Editing a minibinder against a Tupanvirus autophagy-related protein

The target is an autophagy-related protein from Tupanvirus.

Target sequence: MNKNKLTLGEKCIQIYPNKIPIIVNLKNINVTNFNNKFLVENDIEMSYVLVIIRRKIRIAHNESLCMFIGNNLVDSPDLVSTFYSKYKNQNDGCLHITVCKQNIFGK

Starting binder sequence: SLNLSEEGMTEIEKEILEMADSSKLARIPNILSKFYGLTLDQIARLFAIPSPELDRLLQEFLEAAMKYGPKSPEAKAVFDKIMEIYRAN

Co-folded model of the target and the binder:
């Protein structure tokens, strides 16, 4: 931990002021070599983040996924930037999102 | 800080470049929705097609849209090819 240095998220925003740093954690989804760190435009809706994740993990279109931030289900059409402002991780300055299959939703 | 190593970038800066590279395609759903009128369901179905040709076309579409504009003839030509794959699946 470096008290006088920028976190990963803060450095991301310093270099790309219109982007949001996201870290994706896959729950019960086995994918090798998944690059789980993203830097997305601040005006993108959270639903589009999920669409990109689906392509990267090659999930069939008939399998539904859910996103969580901590224990909170992401179920609104709000922008990534809105979620970042509210939920960014203080230790690394990034938005941490958990993605899981909806057939285990609420479990 | 902002001081780079003599051999190149710091590890954090390398990580940031990897994040930026992996995020480039995230602009495509927004472009398809805003400029081409595709619904979320259509975009999700498109992005679920397991096609290496689609991977190449999506990258080509993004490059054309960024260079010439989202509704440019160049981007539209690639969009038409993408939609051929969509309709075939």
């Amino acid at each position: 931990m470096n008290k006088n240095k920028l976190t990963l998220g803060e450095k991301c925003i310093q270099i790309y002021p219109n982007k949001i740093p996201i870290i994706v954690n896959l729950k019960n989804i086995n994918v090798t070599n998944f690059n789980n760190k993203f830097l997305v435009e601040n005006d993108i809706e959270m639903s589009y983040v999920l669409v990109i994740i689906r392509r990267k993990i090659r999930i069939a279109h008939n399998e539904s996924l859910c996103m969580f931030i901590g224990n909170n289900l992401v179920d609104s059409p709000d922008l990534v930037s809105t979620f970042y402002s509210k939920y960014k991780n203080q230790n690394d300055g990034c938005l941490h999102i958990t993605v899981c299959k909806q057939n285990i939703f609420g479990k | 800080s902002l001081n780079l190593s003599e051999e190149g970038m710091t590890e954090i800066e390398k990580e940031i470049l990897e994040m930026a590279d992996s995020s480039k395609l995230a602009r495509i759903p927004n472009i398809l929705s805003k400029f081409y009128g595709l619904t979320l369901d259509q975009i999700a179905r498109l992005f679920a097609i397991p096609s290496p040709e689609l991977d190449r076309l999506l990258q080509e579409f993004l490059e054309a849209a960024m260079k010439y504009g989202p509704k440019s003839p160049e981007a539209k030509a690639v969009f038409d090819k993408i939609m051929e794959i969509y309709r075939a699946n």

All structures and outcomes here are computed predictions, not experimental measurements.

Step 1. In silico, A20->E should lower affinity for the target. In the binder loop after helix 1, A20 rests against target Y16. Glutamate instead forms backbone hydrogen bonds with target K37 and L39, touches F38 and makes a salt bridge to K56. Binder S23 loses its hold on target L39, however, and binder P29 leaves target I52, which may outweigh the gains.

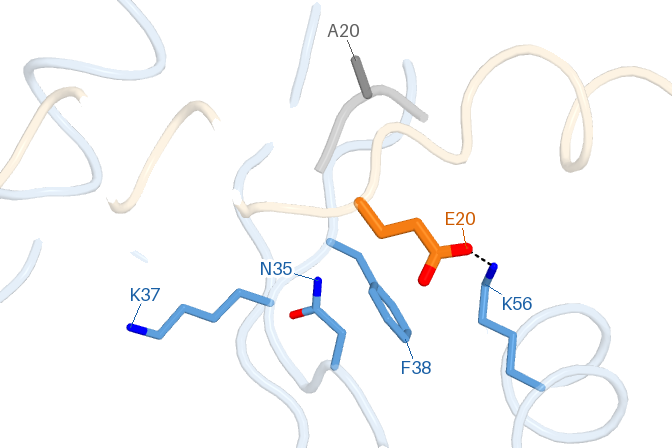
A20->E near target N35, K37, F38 and K56, with the old side chain gray, the new one orange and target residues blue. Dashes in these pictures mark polar contacts in a single prediction; the discussion ignores those that don't recur across predictions.

Step 2. Here I12->Q with F47->Y lowers predicted binding. In binder helix 1, glutamine keeps the isoleucine's contacts with target L8 and K11 and hydrogen-bonds to the L6 backbone. In helix 3, tyrosine retains target V51 and R55 but loses I52. Binder R27 also sits close to the like-charged target K19. The cost cannot be assigned to either edit.

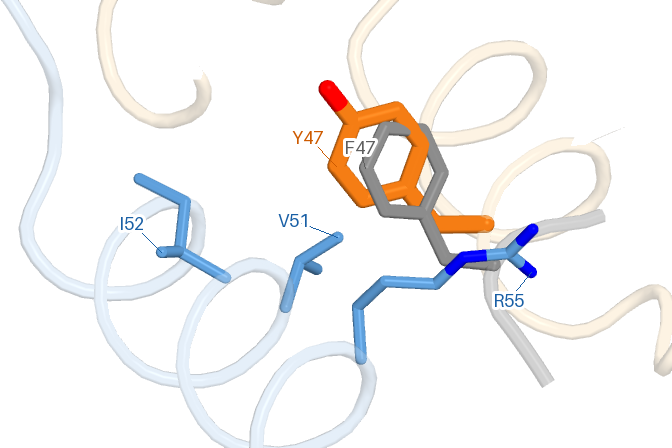
F47->Y beside target V51, I52 and R55.

Step 3. Swap in F47->M and A48->Q, and the binder is expected to bind about as well as the best design so far, still the starting one. Methionine keeps target V51 and R55 but not I52, while its helix 3 neighbor Q48 reaches target R54. Binder I49, S51 and L54 lose contacts with target R55, so gains and losses may cancel.

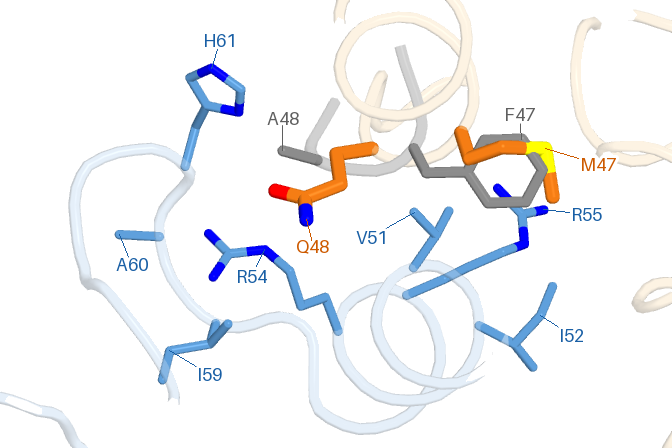
F47->M and A48->Q near target V51, I52, R54, R55 and H61.

Step 4. For A20->E with S22->I, predicted affinity is up. E20 makes the same contacts as in step 1. Binder S22 only grazed the target, whereas isoleucine nestles against target F38, V40 and I52 and forms a backbone hydrogen bond with L39. Between them, binder D21 pairs with target K19. Since A20->E alone fared worse, I22 makes the difference in this pair, probably by anchoring the loop in a hydrophobic patch. Both edits carry forward.

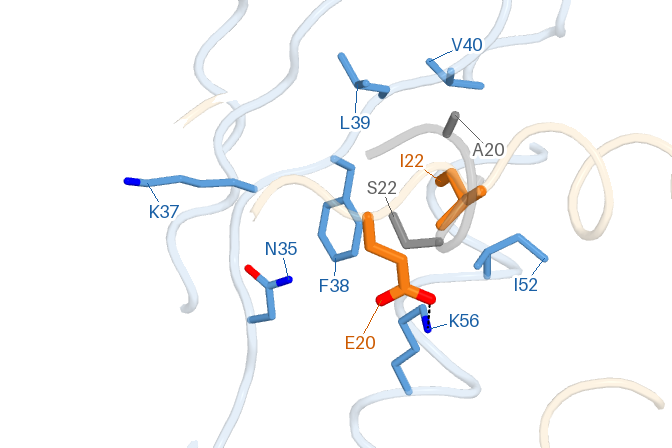
S22->I and A20->E against target K37, F38, L39, V40, I52 and K56.

Step 5. Per the model, E20->D with D21->S probably lowers affinity. The shorter D20 gives up target K37, F38, L39 and K56, turning to Y16 and K19. S21 loses the aspartate's salt bridge to target K19 and finds no lasting partner. The binder shifts, and its I22 leaves target F38, L39 and V40, apparently undoing the anchor.

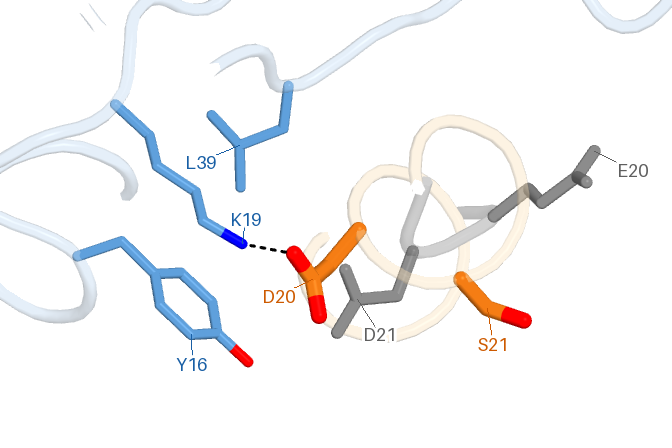
E20->D and D21->S near target Y16, K19 and L39.

Step 6. In silico, E18->P with A26->L should weaken binding. In binder helix 2, leucine extends the alanine's contact with target I44 to V40, Y48, V49 and I52. P18 gains a backbone hydrogen bond to target N35, but binder I12 and E15 lose their packing on target L8. Proline may disturb helix 1, though the edits are not tested separately.

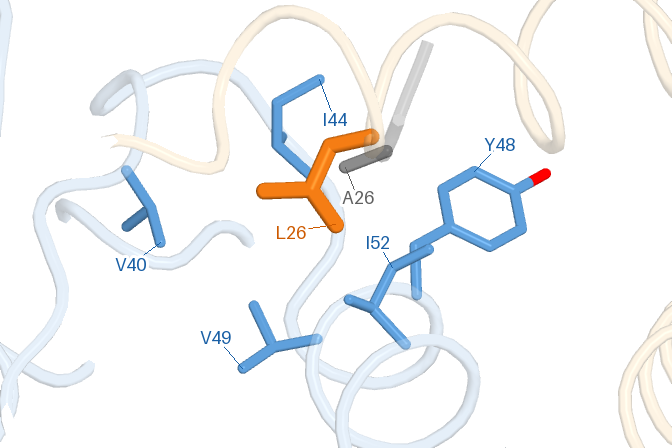
A26->L among target V40, I44, Y48, V49 and I52.

Step 7. Here A44->V raises predicted binding. The alanine in binder helix 3 scarcely reaches target V51 and R54, while valine sits against R54 and H61. Its extra methyl groups plausibly fill a gap beside the arginine's aliphatic stem and the histidine ring. V44 joins E20 and I22 in the best design so far.

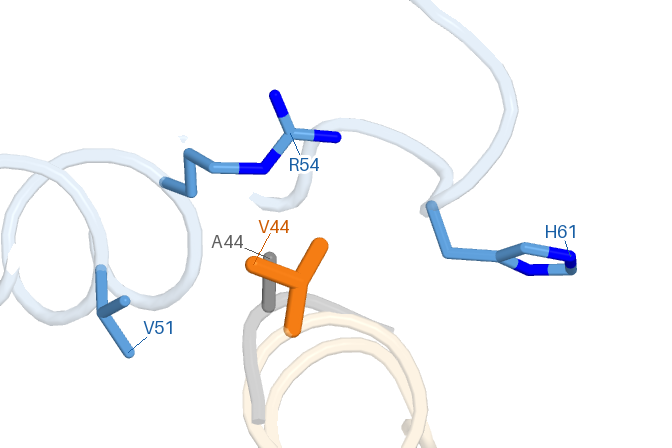
A44->V near target V51, R54 and H61.

Step 8. Swap in S33->H and F47->Y, and the binder ends up weaker in prediction. Histidine in helix 2 only brushes target Y48, as serine did. Tyrosine keeps target V51, I52 and the backbone hydrogen bond to R55, and adds packing on R55. These contacts do not explain the decline.

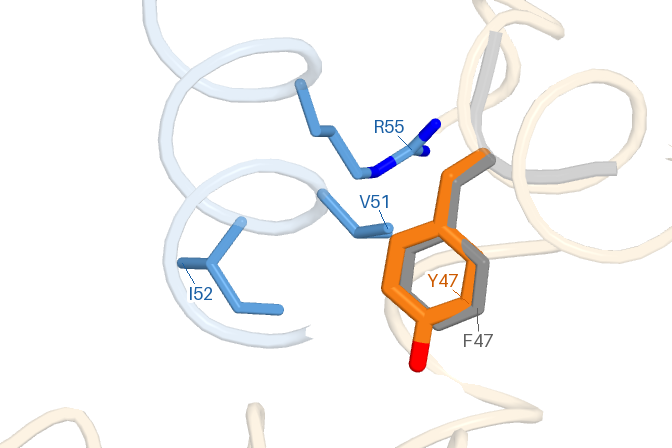
F47->Y with target V51, I52 and R55.

Step 9. For E63->A, predicted affinity is flat. Neither side chain at this position in binder helix 4 keeps contact with the target, so the charge seems dispensable for binding. The edit is not kept.

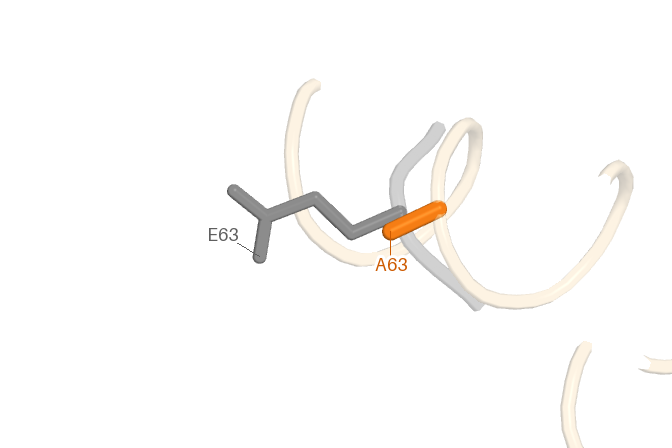
E63->A, with no target residue close enough to show.

Step 10. Per the model, I12->Q probably does not alter affinity. Glutamine stays on target L8 and exchanges packing on K11 for a hydrogen bond to the L6 backbone. That looks like an even trade, and I12 stays.

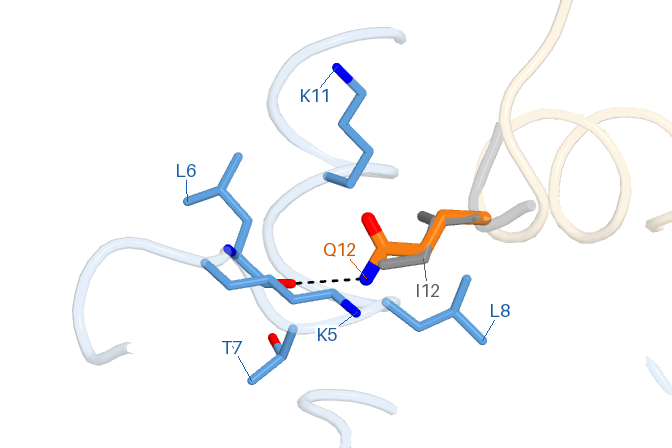
I12->Q near target L6, L8 and K11.

Step 11. In silico, N30->E should leave affinity about the same. Both side chains lie against target Y48 from binder helix 2, and the new charge forms no salt bridge. Binder S33 gains a hydrogen bond to that tyrosine while binder L40 loses touch with it.

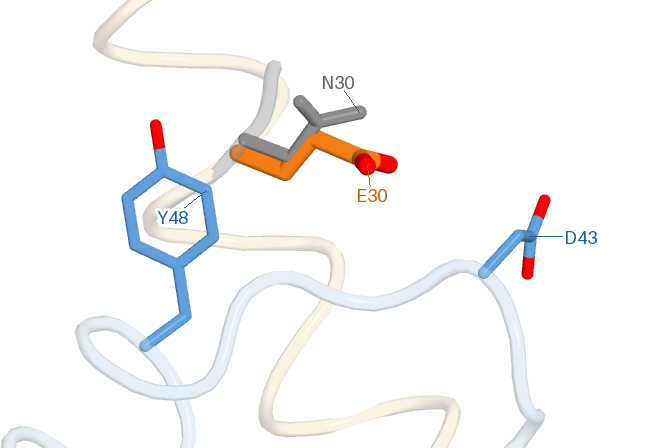
N30->E near target D43 and Y48.

Step 12. Here E15->F with I22->F lowers predicted binding. In binder helix 1, F15 spreads over target L8, G9, C12, P21 and C94 but forfeits the salt bridge to K37. F22 keeps the isoleucine's contacts and adds target K56. Binder E13 loses its salt bridge to target K11, although binder E18 picks up K37. Rearranged charge pairs or crowding by either ring could be responsible.

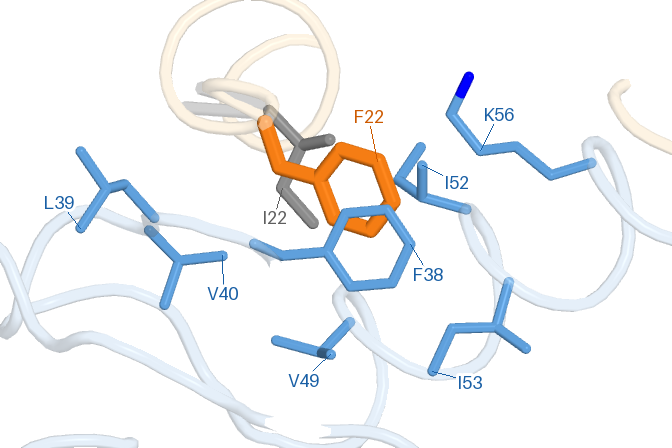
I22->F among target F38, L39, V40, I52 and K56.

Step 13. Swap in I12->Q and E18->K, and predicted binding stays level with the best design so far. Q12 again reaches the target's L6 backbone, this time keeping both L8 and K11. Binder position 18 only skims target N35 with either charge, which may be why reversing it matters little.

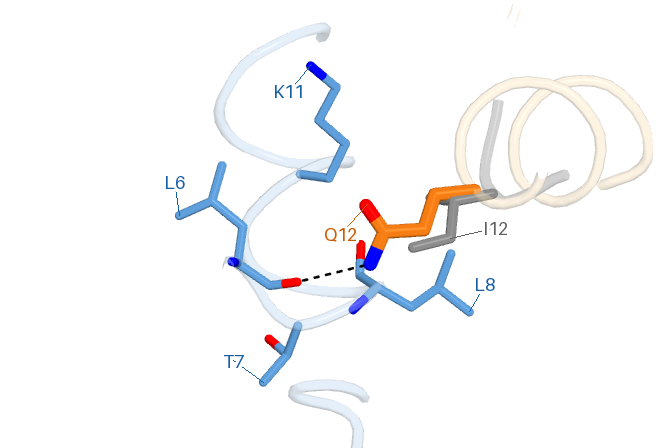
I12->Q beside target L6, L8 and K11.

Step 14. For L25->M with F35->N, predicted affinity is flat. Both sit in binder helix 2. Methionine takes over the leucine's contact with target I52, and position 35 has no persistent target contact before or after.

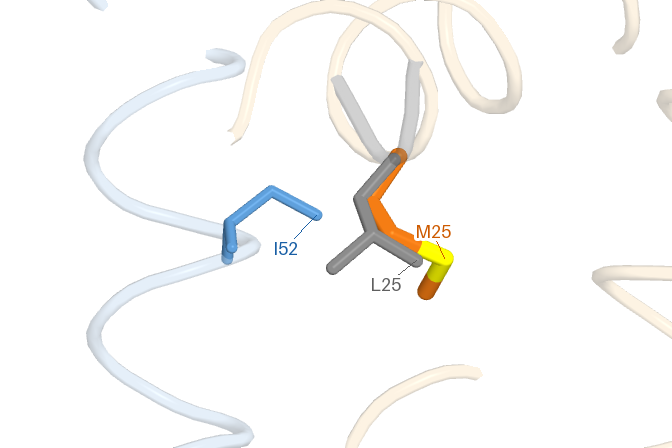
L25->M beside target I52.

Step 15. Per the model, L25->M alone probably leaves affinity unchanged. Either hydrophobic side chain covers target I52, suggesting that the exact shape matters little. L25 stays.

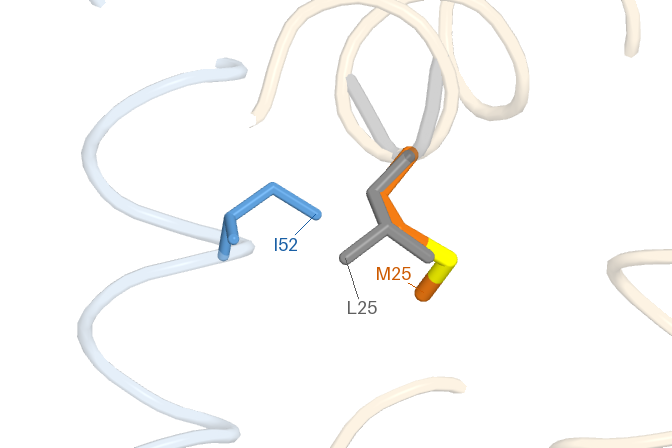
L25->M and target I52.

Step 16. In silico, P29->T with F47->Y should not appreciably alter affinity. Threonine in binder helix 2 rests on target Y48, as proline did. Y47 keeps target V51 and packs against R55, but loses I52 and the backbone hydrogen bond. Binder L40 and V44 gain contact with target V51, perhaps compensating. Tyrosine at 47 is therefore not always accompanied by a decline.

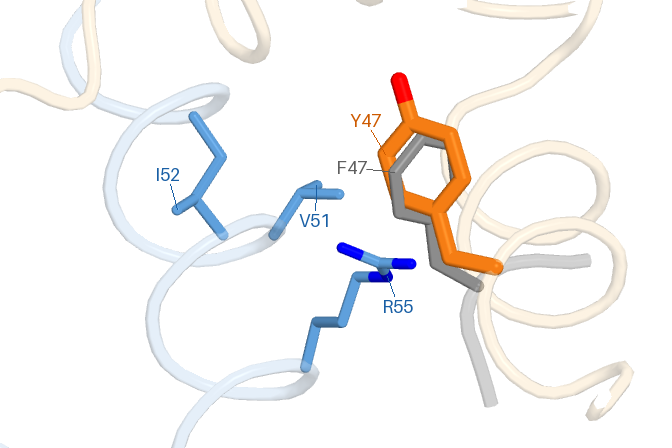
F47->Y near target V51, I52 and R55.

Step 17. Here E20->P with D21->F sharply lowers predicted binding. Proline lacks both an amide hydrogen and a charge, and the backbone bonds to target K37 and L39 vanish along with the K56 salt bridge. F21 cannot pair with target K19 and hardly reaches L39. Binder I22 also leaves target V40. As in step 5, the loop's polar network seems important, though neither edit is isolated.

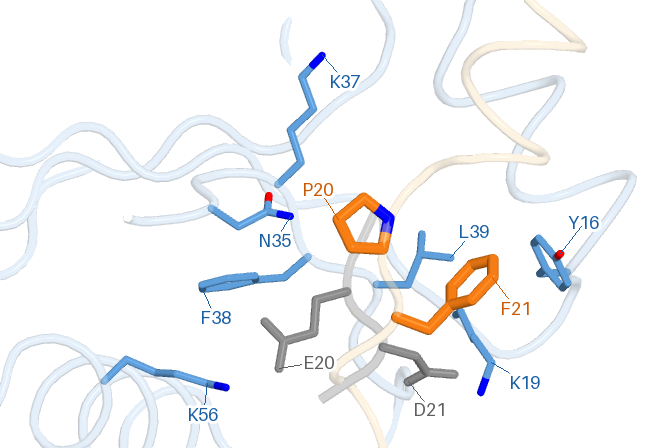
E20->P and D21->F near target K19, K37, F38, L39 and K56.

The best design overall comes from step 7. It carries A20->E, S22->I and A44->V, has a confidently modelled interface, and is predicted to bind far better than the start.

Final binder sequence: SLNLSEEGMTEIEKEILEMEDISKLARIPNILSKFYGLTLDQIVRLFAIPSPELDRLLQEFLEAAMKYGPKSPEAKAVFDKIMEIYRAN

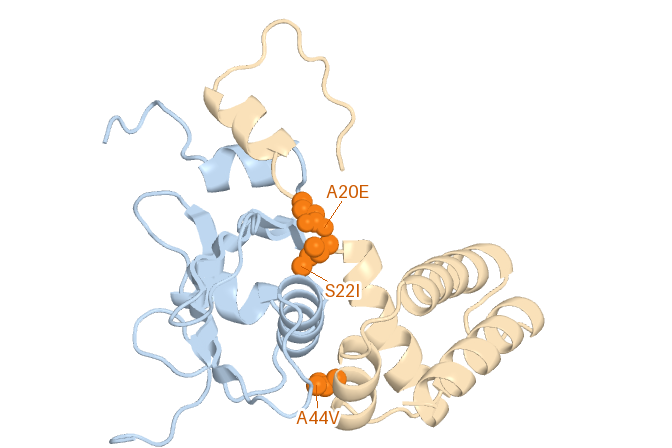
The final complex, with the target pale blue, the binder pale orange and side chains changed from the start as orange spheres.

The predictions favor a binder loop that runs along the target's K37 to L39 strand with backbone hydrogen bonds. It is best served by glutamate at 20 for target K56, aspartate at 21 for K19, and isoleucine at 22 for the F38, V40 and I52 patch. E20 is favorable only in company with I22.

Around that loop, binder I16 and M19 supply hydrophobic cover for target L8, while binder E13, E15, R27 and D55 meet opposite charges at target K11, K37, E41 with D43, and R55, respectively. Helix 3 favors valine at 44 against target R54 and H61, and a large, mostly nonpolar residue at 47 over V51, where nothing tried improves on phenylalanine. Binder positions 12, 25, 30 and 63 tolerate the substitutions tried.

The predictions argue against replacing the acidic pair at 20 and 21, losing the loop's backbone pairing, or adding E20 without its hydrophobic anchor. They also caution against bulk for its own sake: the paired edits containing L26, or F15 and F22, spread those side chains over more of the target yet are expected to bind less well.